The starting design is a 73-residue minibinder whose two helices lie against a polymerase beta nucleotidyltransferase domain-containing protein from a Nitrososphaeria archaeon. All structures and outcomes here are computed predictions, untested by experiment.

Target sequence: MIEESRRKTKILSVHEKREIIKLLKEAFNNIDEVSLAIIHGGFIECRVFRDIDIALYLSCVPLREDVLEEVREALEKKLDIAIDIQILNYAPPRFIVKALKNGLIIVEKVPGFRGILFIHALEELNRLKRPRNIKLI

Starting binder sequence: SSFSSTEEEKELKEILEDAKEFKKEFKEALKEAKKKGSDKKVIKNLKRRIKRAQRLIRELEERLEERKKEREQ

A model of the two together, with the target as the first chain:
Amino acid sequence: MIEESRRKTKILSVHEKREIIKLLKEAFNNIDEVSLAIIHGGFIECRVFRDIDIALYLSCVPLREDVLEEVREALEKKLDIAIDIQILNYAPPRFIVKALKNGLIIVEKVPGFRGILFIHALEELNRLKRPRNIKLI
Amino acid sequence: SSFSSTEEEKELKEILEDAKEFKKEFKEALKEAKKKGSDKKVIKNLKRRIKRAQRLIRELEERLEERKKEREQ
């Protein structure tokens, strides 16, 4: 019910989006375990959107899910916009590549980490496309 | 869940194109770092990332050539 209200179609000014990005940057930068944070999806790519997608890479796993849920809910309450969080540490490599290509990086605590993650995801994709072993005899 | 060599080849080509774009991006970053007189450690790290991308590209090109041979037989 409240989440459905937060998922209604939205159109925001450039200024309003900029202020939201600043708030999201501050929120995730203040979480020590967040090494990388990326805004992706409709909020970044489209004038019309329903939610904010945020992909995180964590320096230490497992991060307690209740910590992230508390941050997510506080942001949703403040913004009145649904926020969906994805954890890149567990994500398929194709998702990681897409998020890095199309998203806006708002937190990068280790300079150049995006590049390290990107090439690693490409290497994983290549490994996954190797022919599977078939029993020989 | 049908698995075709054409779909697999398309996926390998996508990975190859992404690896080439990564390499291009970091070659441009290397040029800028040299222009700014960046620290030698920064330049060395950029070169290492470019070499890593080069190795991946060569592996992908070899795999695509193998699939072309299989398709032509």

The binder's first helix sets Ile15, Phe22 and Phe26 against a nonpolar stretch of the target formed by Gly115, Phe118, Ile119 and Leu125, while its Glu11, Glu14 and Asp18 pair with the target's Lys129, Arg94 and Lys101. From the second helix, Arg52 pairs with the target's Glu123, and Leu56, Glu59, Leu60 and Arg63 gather around the target's Asn126. Every substitution is in the binder, and each mutant is built on and compared with the baseline, the best design so far.

What does F22K/R52M do? It comes out behind in the prediction. In the first helix, Lys22 still reaches the target's Phe118 and Ile119 but loses Gly115, and brings a charge to a nonpolar patch. In the second, Met52 keeps the target's Ile119 but cannot form the salt bridge to Glu123. Either change could be responsible.

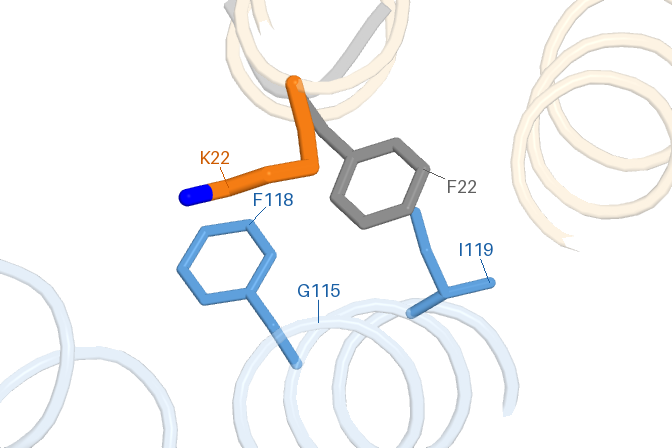
F22K beside the target's Gly115, Phe118 and Ile119, with the old side chain gray, the new one orange and target residues blue. In every panel, a dashed line is a polar contact in that particular model; a bond that most other predictions lack is treated as absent in the text.

How does E8Q/A53S fare? Computed binding goes down. Like the residues they replace, Gln8 only grazes the target's Lys129 and Ser53 its Ile119, while binder Phe22 trades Ile119 for Arg114. Losing a negative charge near lysine or placing a hydroxyl near isoleucine might be the cost.

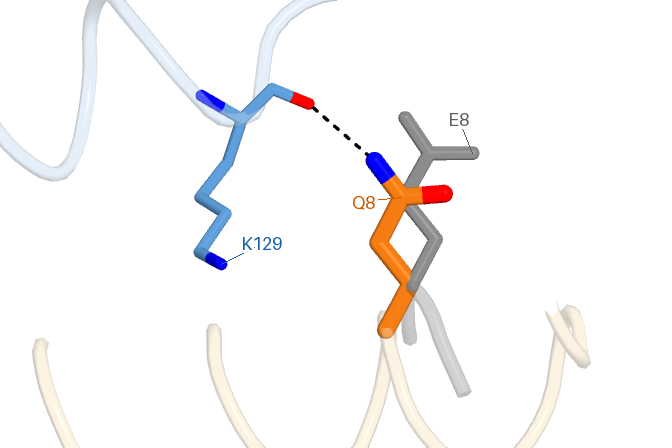
E8Q with the target's Lys129.

What about R49Q, in the second helix? The modelled interface improves, and this mutant becomes the baseline. Arg49 lay against the target's Gly112 and Ile116, whereas Gln49 touches only Ile116. No new contact explains the gain, but a shorter, neutral side chain may suit a spot where arginine had no salt bridge.

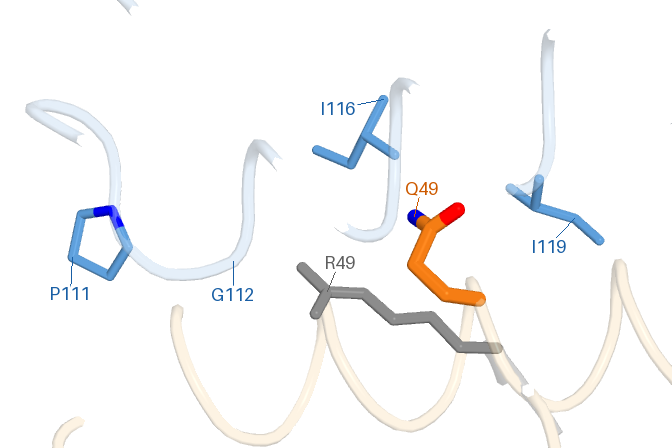
R49Q near the target's Pro111, Gly112, Ile116 and Ile119.

And I15L/A53I? This mutant is predicted to bind far more weakly. Leu15 keeps isoleucine's contacts with the target's Leu122 and Leu125. Ile53 presses on the target's Ile119, which alanine only brushed, and binder Asp18 loses Leu122. Extra bulk at 53 may disturb the fit, though leucine's different shape could also matter.

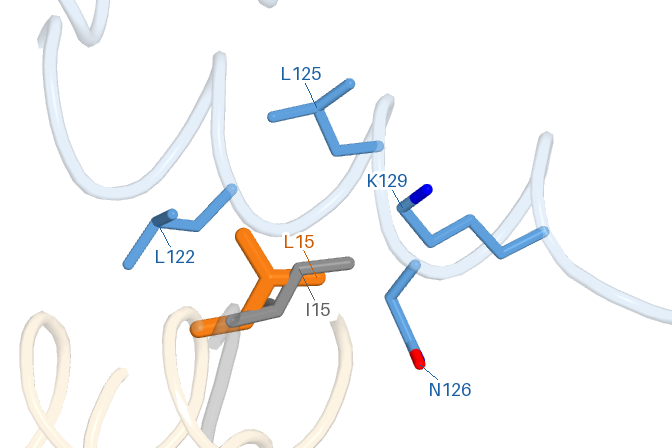
I15L among the target's Leu122, Leu125, Asn126 and Lys129.

What follows from E9D/E59Q? Predicted binding is essentially unchanged, so the baseline stays. Position 9 has no lasting contact with the target either way. Gln59 keeps the hydrogen bond to the target's Asn126 but gives up the salt bridge to Arg130, which therefore seems dispensable. Binder Arg63 also stops holding its positive charge close to Arg130, perhaps offsetting the loss.

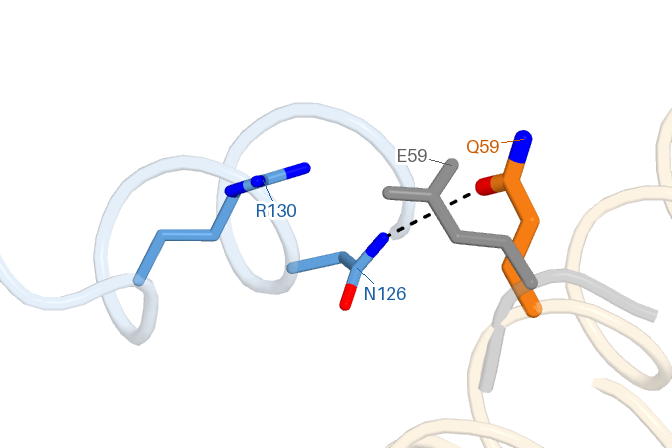
E59Q with the target's Asn126 and Arg130.

How does the binder respond to A19T/A53V? The modelled interface deteriorates sharply, leaving no reliable placement on the target. The two alanines, one in each helix, lightly touched the target's Leu122 and Ile119 respectively. Both replacements branch close to the backbone, which may crowd the interface and is less favorable in a helix.

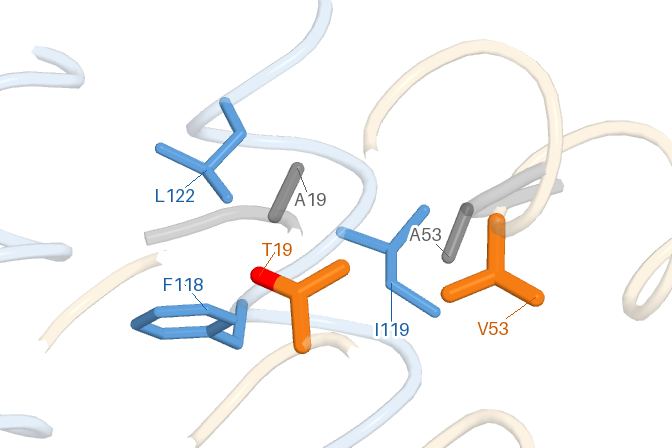
A19T/A53V near the target's Phe118, Ile119 and Leu122.

What happens with A19V/Q49V? The prediction comes out about level, and neither substitution is kept. Val19 rests more fully on the target's Leu122, but binder Ile15 loses that same partner. Val49 adds the target's Ile119 to the existing Ile116 contact. Both sites can accept valine in this combination, without net benefit.

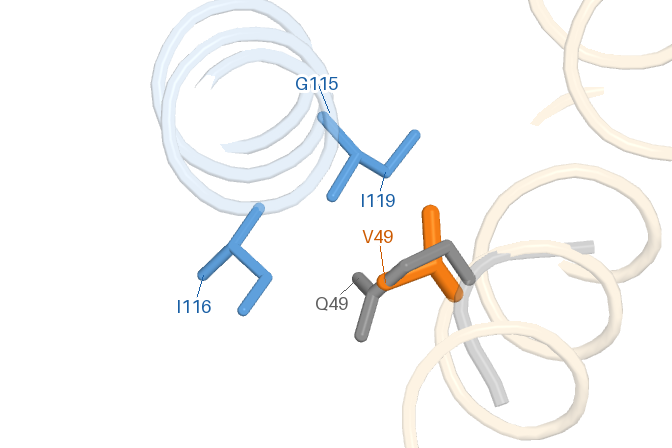
Q49V beside the target's Gly115, Ile116 and Ile119.

Where does E59A/L60K leave the design? Far behind in the prediction, with no dependable binding position. Alanine cannot make Glu59's hydrogen bond to the target's Asn126 or its salt bridge to Arg130. Lysine replaces a leucine that leaned on Asn126, adding positive charge near a basic part of the target. Both plausibly contribute.

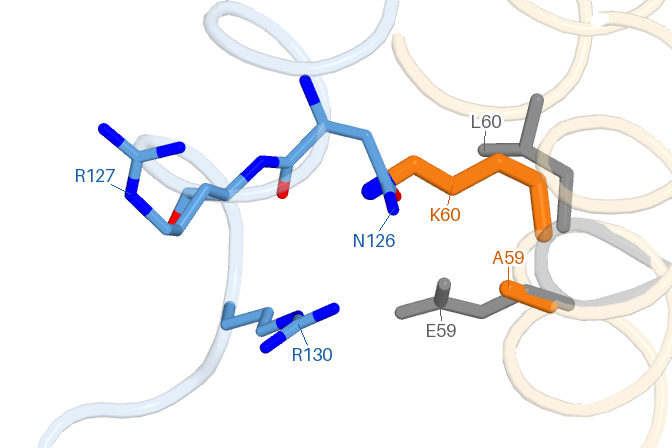
E59A/L60K laid onto the baseline's pose, with the target's Asn126, Arg127 and Arg130.

What is the effect of L12Q/L60E? Computed binding drops steeply. Gln12 loses leucine's contact with the target's Lys129, Glu60 hardly reaches Asn126, and binder Glu59 loses its salt bridge to Arg130. Both charges tried at 60 accompany large losses, suggesting that it needs a nonpolar side chain, although neither is tested alone.

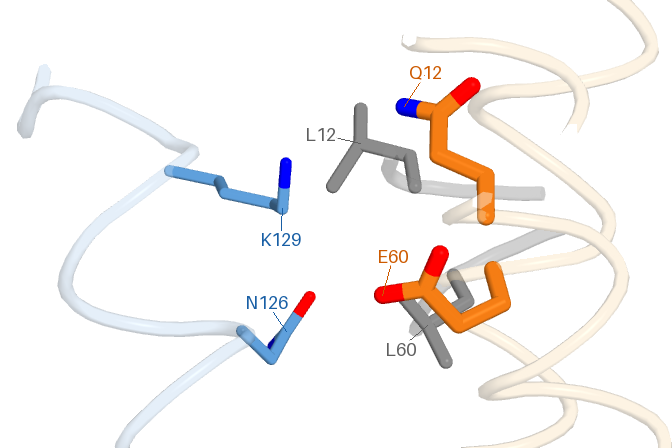
L12Q/L60E with the target's Asn126 and Lys129.

How does E59Y compare? Predicted binding is reduced. Tyr59 lies against the target's Asn126 but forms neither glutamate's hydrogen bond to it nor the salt bridge to Arg130, and binder Leu12 slips off the target's Lys129. Since glutamine is tolerated without the salt bridge, the missing hydrogen bond or the ring's bulk is the likelier cause.

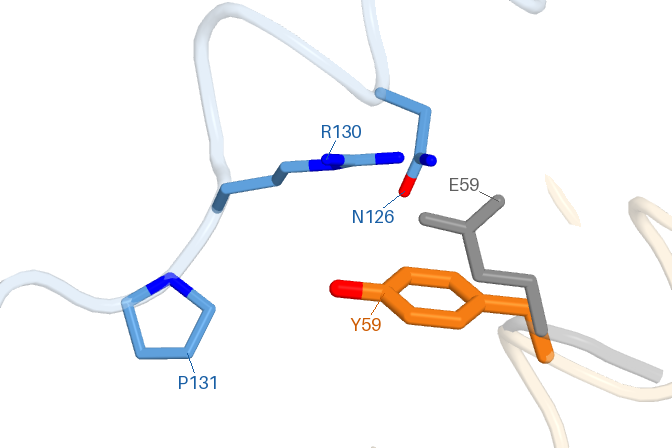
E59Y near the target's Asn126, Arg130 and Pro131.

And R63S/R67L, late in the second helix? Computed binding holds roughly steady, and the baseline stands. Arg63 hydrogen-bonded to the target's Asn126 and to the backbone of Asn126 and Lys129, whereas Ser63 merely brushes Arg130. Neither residue at 67 engages the target consistently. Relief of the repulsion between Arg63 and Arg130 may balance the lost bonds.

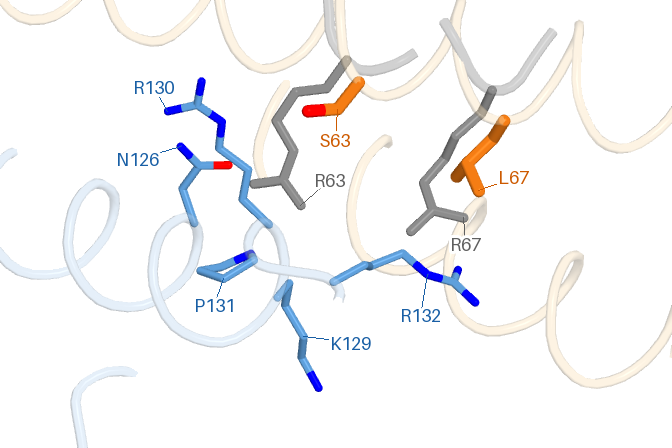
R63S/R67L with the target's Asn126, Lys129, Arg130, Pro131 and Arg132.

What comes of E8L/E59Q? The mutant is predicted to bind more tightly and becomes the baseline. Leu8 settles against the target's Lys129, which Glu8 only skimmed, while binder Leu12 loses that contact. Gln59 again keeps the Asn126 hydrogen bond without the Arg130 salt bridge. As E59Q made little difference alongside E9D, leucine meeting lysine's hydrocarbon stem is the more probable source of the gain.

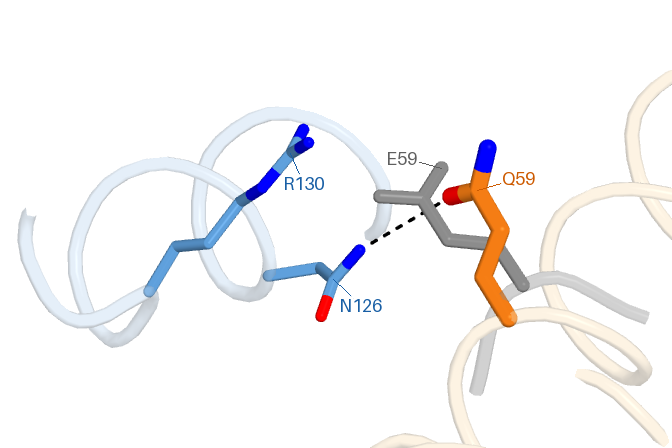
E59Q beside the target's Asn126 and Arg130.

How does the first helix take E14P/I15D? Predicted binding is greatly reduced. Glu14, by now only faintly touching the target's Arg94, becomes a proline that grazes Lys101. Asp15 forms a salt bridge to Lys101 and keeps Leu122 but loses Leu125. Binder Asp18 and Arg52 also shed contacts, while Phe22, Phe26 and Leu56 gain some. Proline probably distorts the helix, and aspartate is a poor match for the target's leucines.

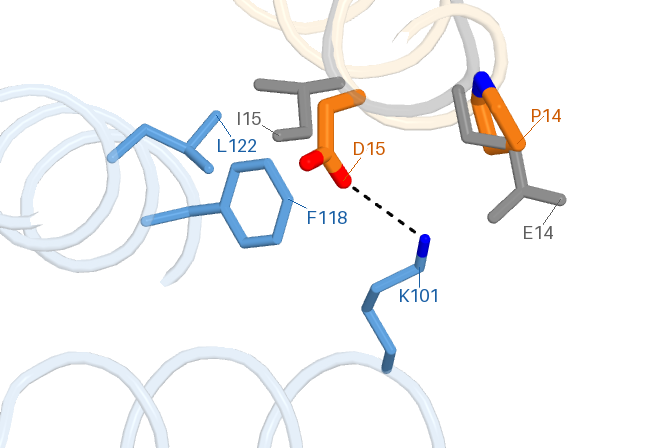
E14P/I15D with the target's Lys101, Phe118 and Leu122, the old binder laid onto the new pose.

What about A19V/R52K? It comes out far behind in the prediction, and the binder shifts on the target. Val19 now meets the target's Phe118 and Ile119 instead of Leu122, while Lys52 retains Ile119 and the Glu123 salt bridge. Despite new contacts elsewhere, binder Leu8, Ile15 and Asp18 lose Lys129, Leu125 and Lys101 respectively. Val19 was tolerated earlier, so suspicion falls on Lys52 or the combination.

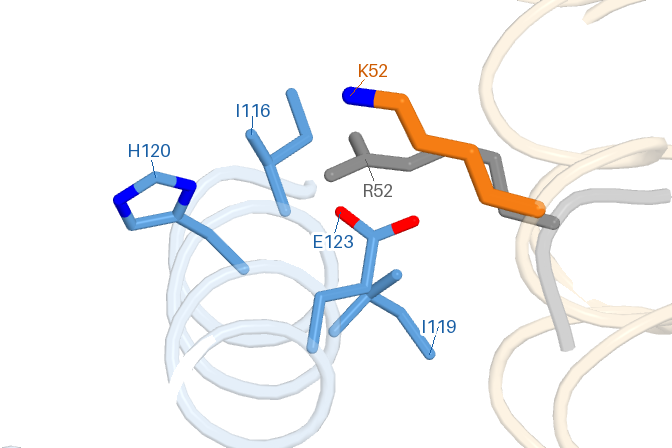
R52K among the target's Ile116, Ile119, His120 and Glu123.

What does F3E/F22V bring? Computed binding goes up, making this the baseline. Position 3 has no persistent target contact before or after. Val22 keeps phenylalanine's contacts with the target's Gly115, Phe118 and Ile119. Binder Phe26 now reaches Ile119, and Arg52 gains a hydrogen bond to the target's His120 and closer contact with Glu123. A smaller nonpolar residue at 22 may let the helices settle closer, though Glu3 could contribute.

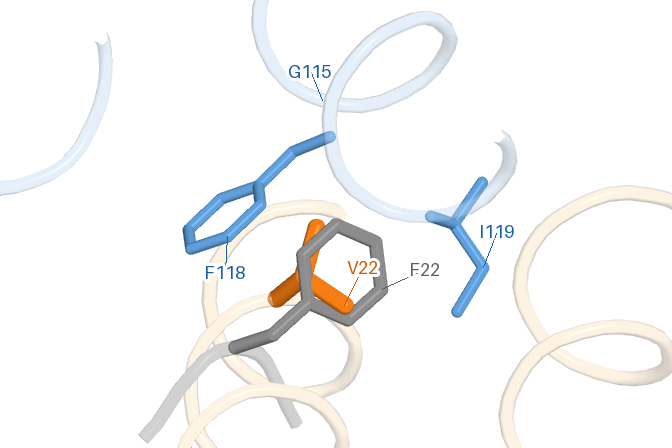
F22V against the target's Gly115, Phe118 and Ile119.

How does E11D/E21D turn out? Predicted binding is about the same, and the substitutions are not adopted. In the first helix, Asp11 keeps the salt bridge to the target's Lys129, lies closer against it and adds another to Arg94. Position 21 makes no regular target contact. The contacts do not explain the lack of gain.

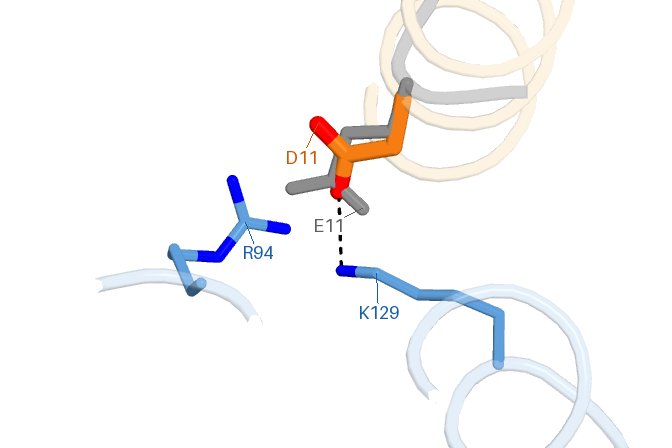
E11D with the target's Arg94 and Lys129.

What happens with L56H/R63E? The modelled interface deteriorates drastically, and the binder cannot be placed with confidence. Leu56 nestled among the target's Leu122, Glu123 and Asn126, where a polar ring may fit badly. Glu63 cannot donate arginine's hydrogen bonds to Asn126 and the nearby backbone. Serine was tolerated at 63, which points toward His56, though an effect of glutamate's charge remains possible.

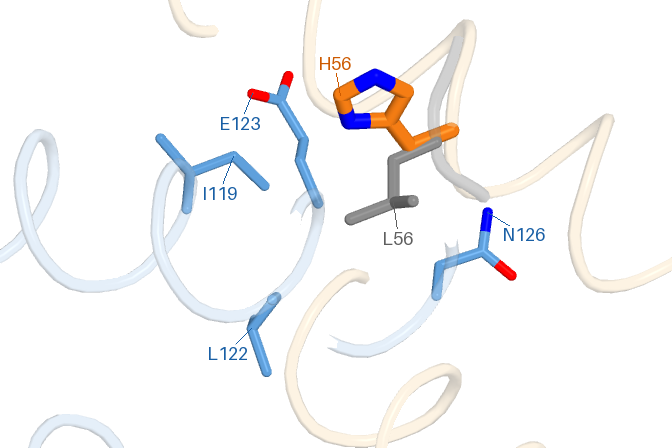
L56H laid onto the baseline's pose, with the target's Ile119, Leu122, Glu123 and Asn126.

The best design overall carries F3E/E8L/F22V/R49Q/E59Q. It comes out far ahead of the start in the prediction, with a confidently modelled interface.

Final binder sequence: SSESSTELEKELKEILEDAKEVKKEFKEALKEAKKKGSDKKVIKNLKRQIKRAQRLIRQLEERLEERKKEREQ

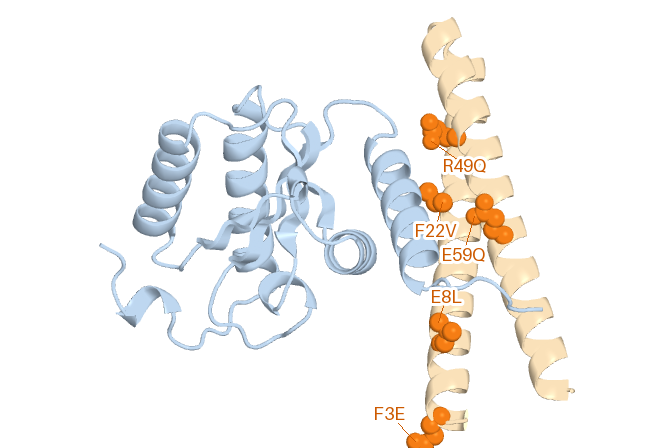
The final complex, with the target pale blue, the binder pale orange and side chains that differ from the start as orange spheres.

For this target, the predictions favor a closely fitted nonpolar core, although paired substitutions leave many individual roles uncertain. Binder Val22 and Phe26 cover the target's Gly115 and Ile119, Ile15 and Leu56 flank its Leu122, and Leu60 rests on its Asn126. Position 53 does best as alanine, and neutral glutamine is preferred to arginine at 49.

Around that core, they favor binder Arg52 facing the target's His120 and Glu123, a hydrogen-bonding side chain at 59 for Asn126, and leucine at 8 against Lys129. Acidic binder residues at 11, 18 and 25 pair with the target's Lys129, Lys101 and Arg114 in the final model. The predictions argue against charge at 15, 22 or 60, proline at 14, histidine at 56, tyrosine at 59, and replacing Arg52 or Ala53. Extra contacts alone do not reliably improve predicted binding.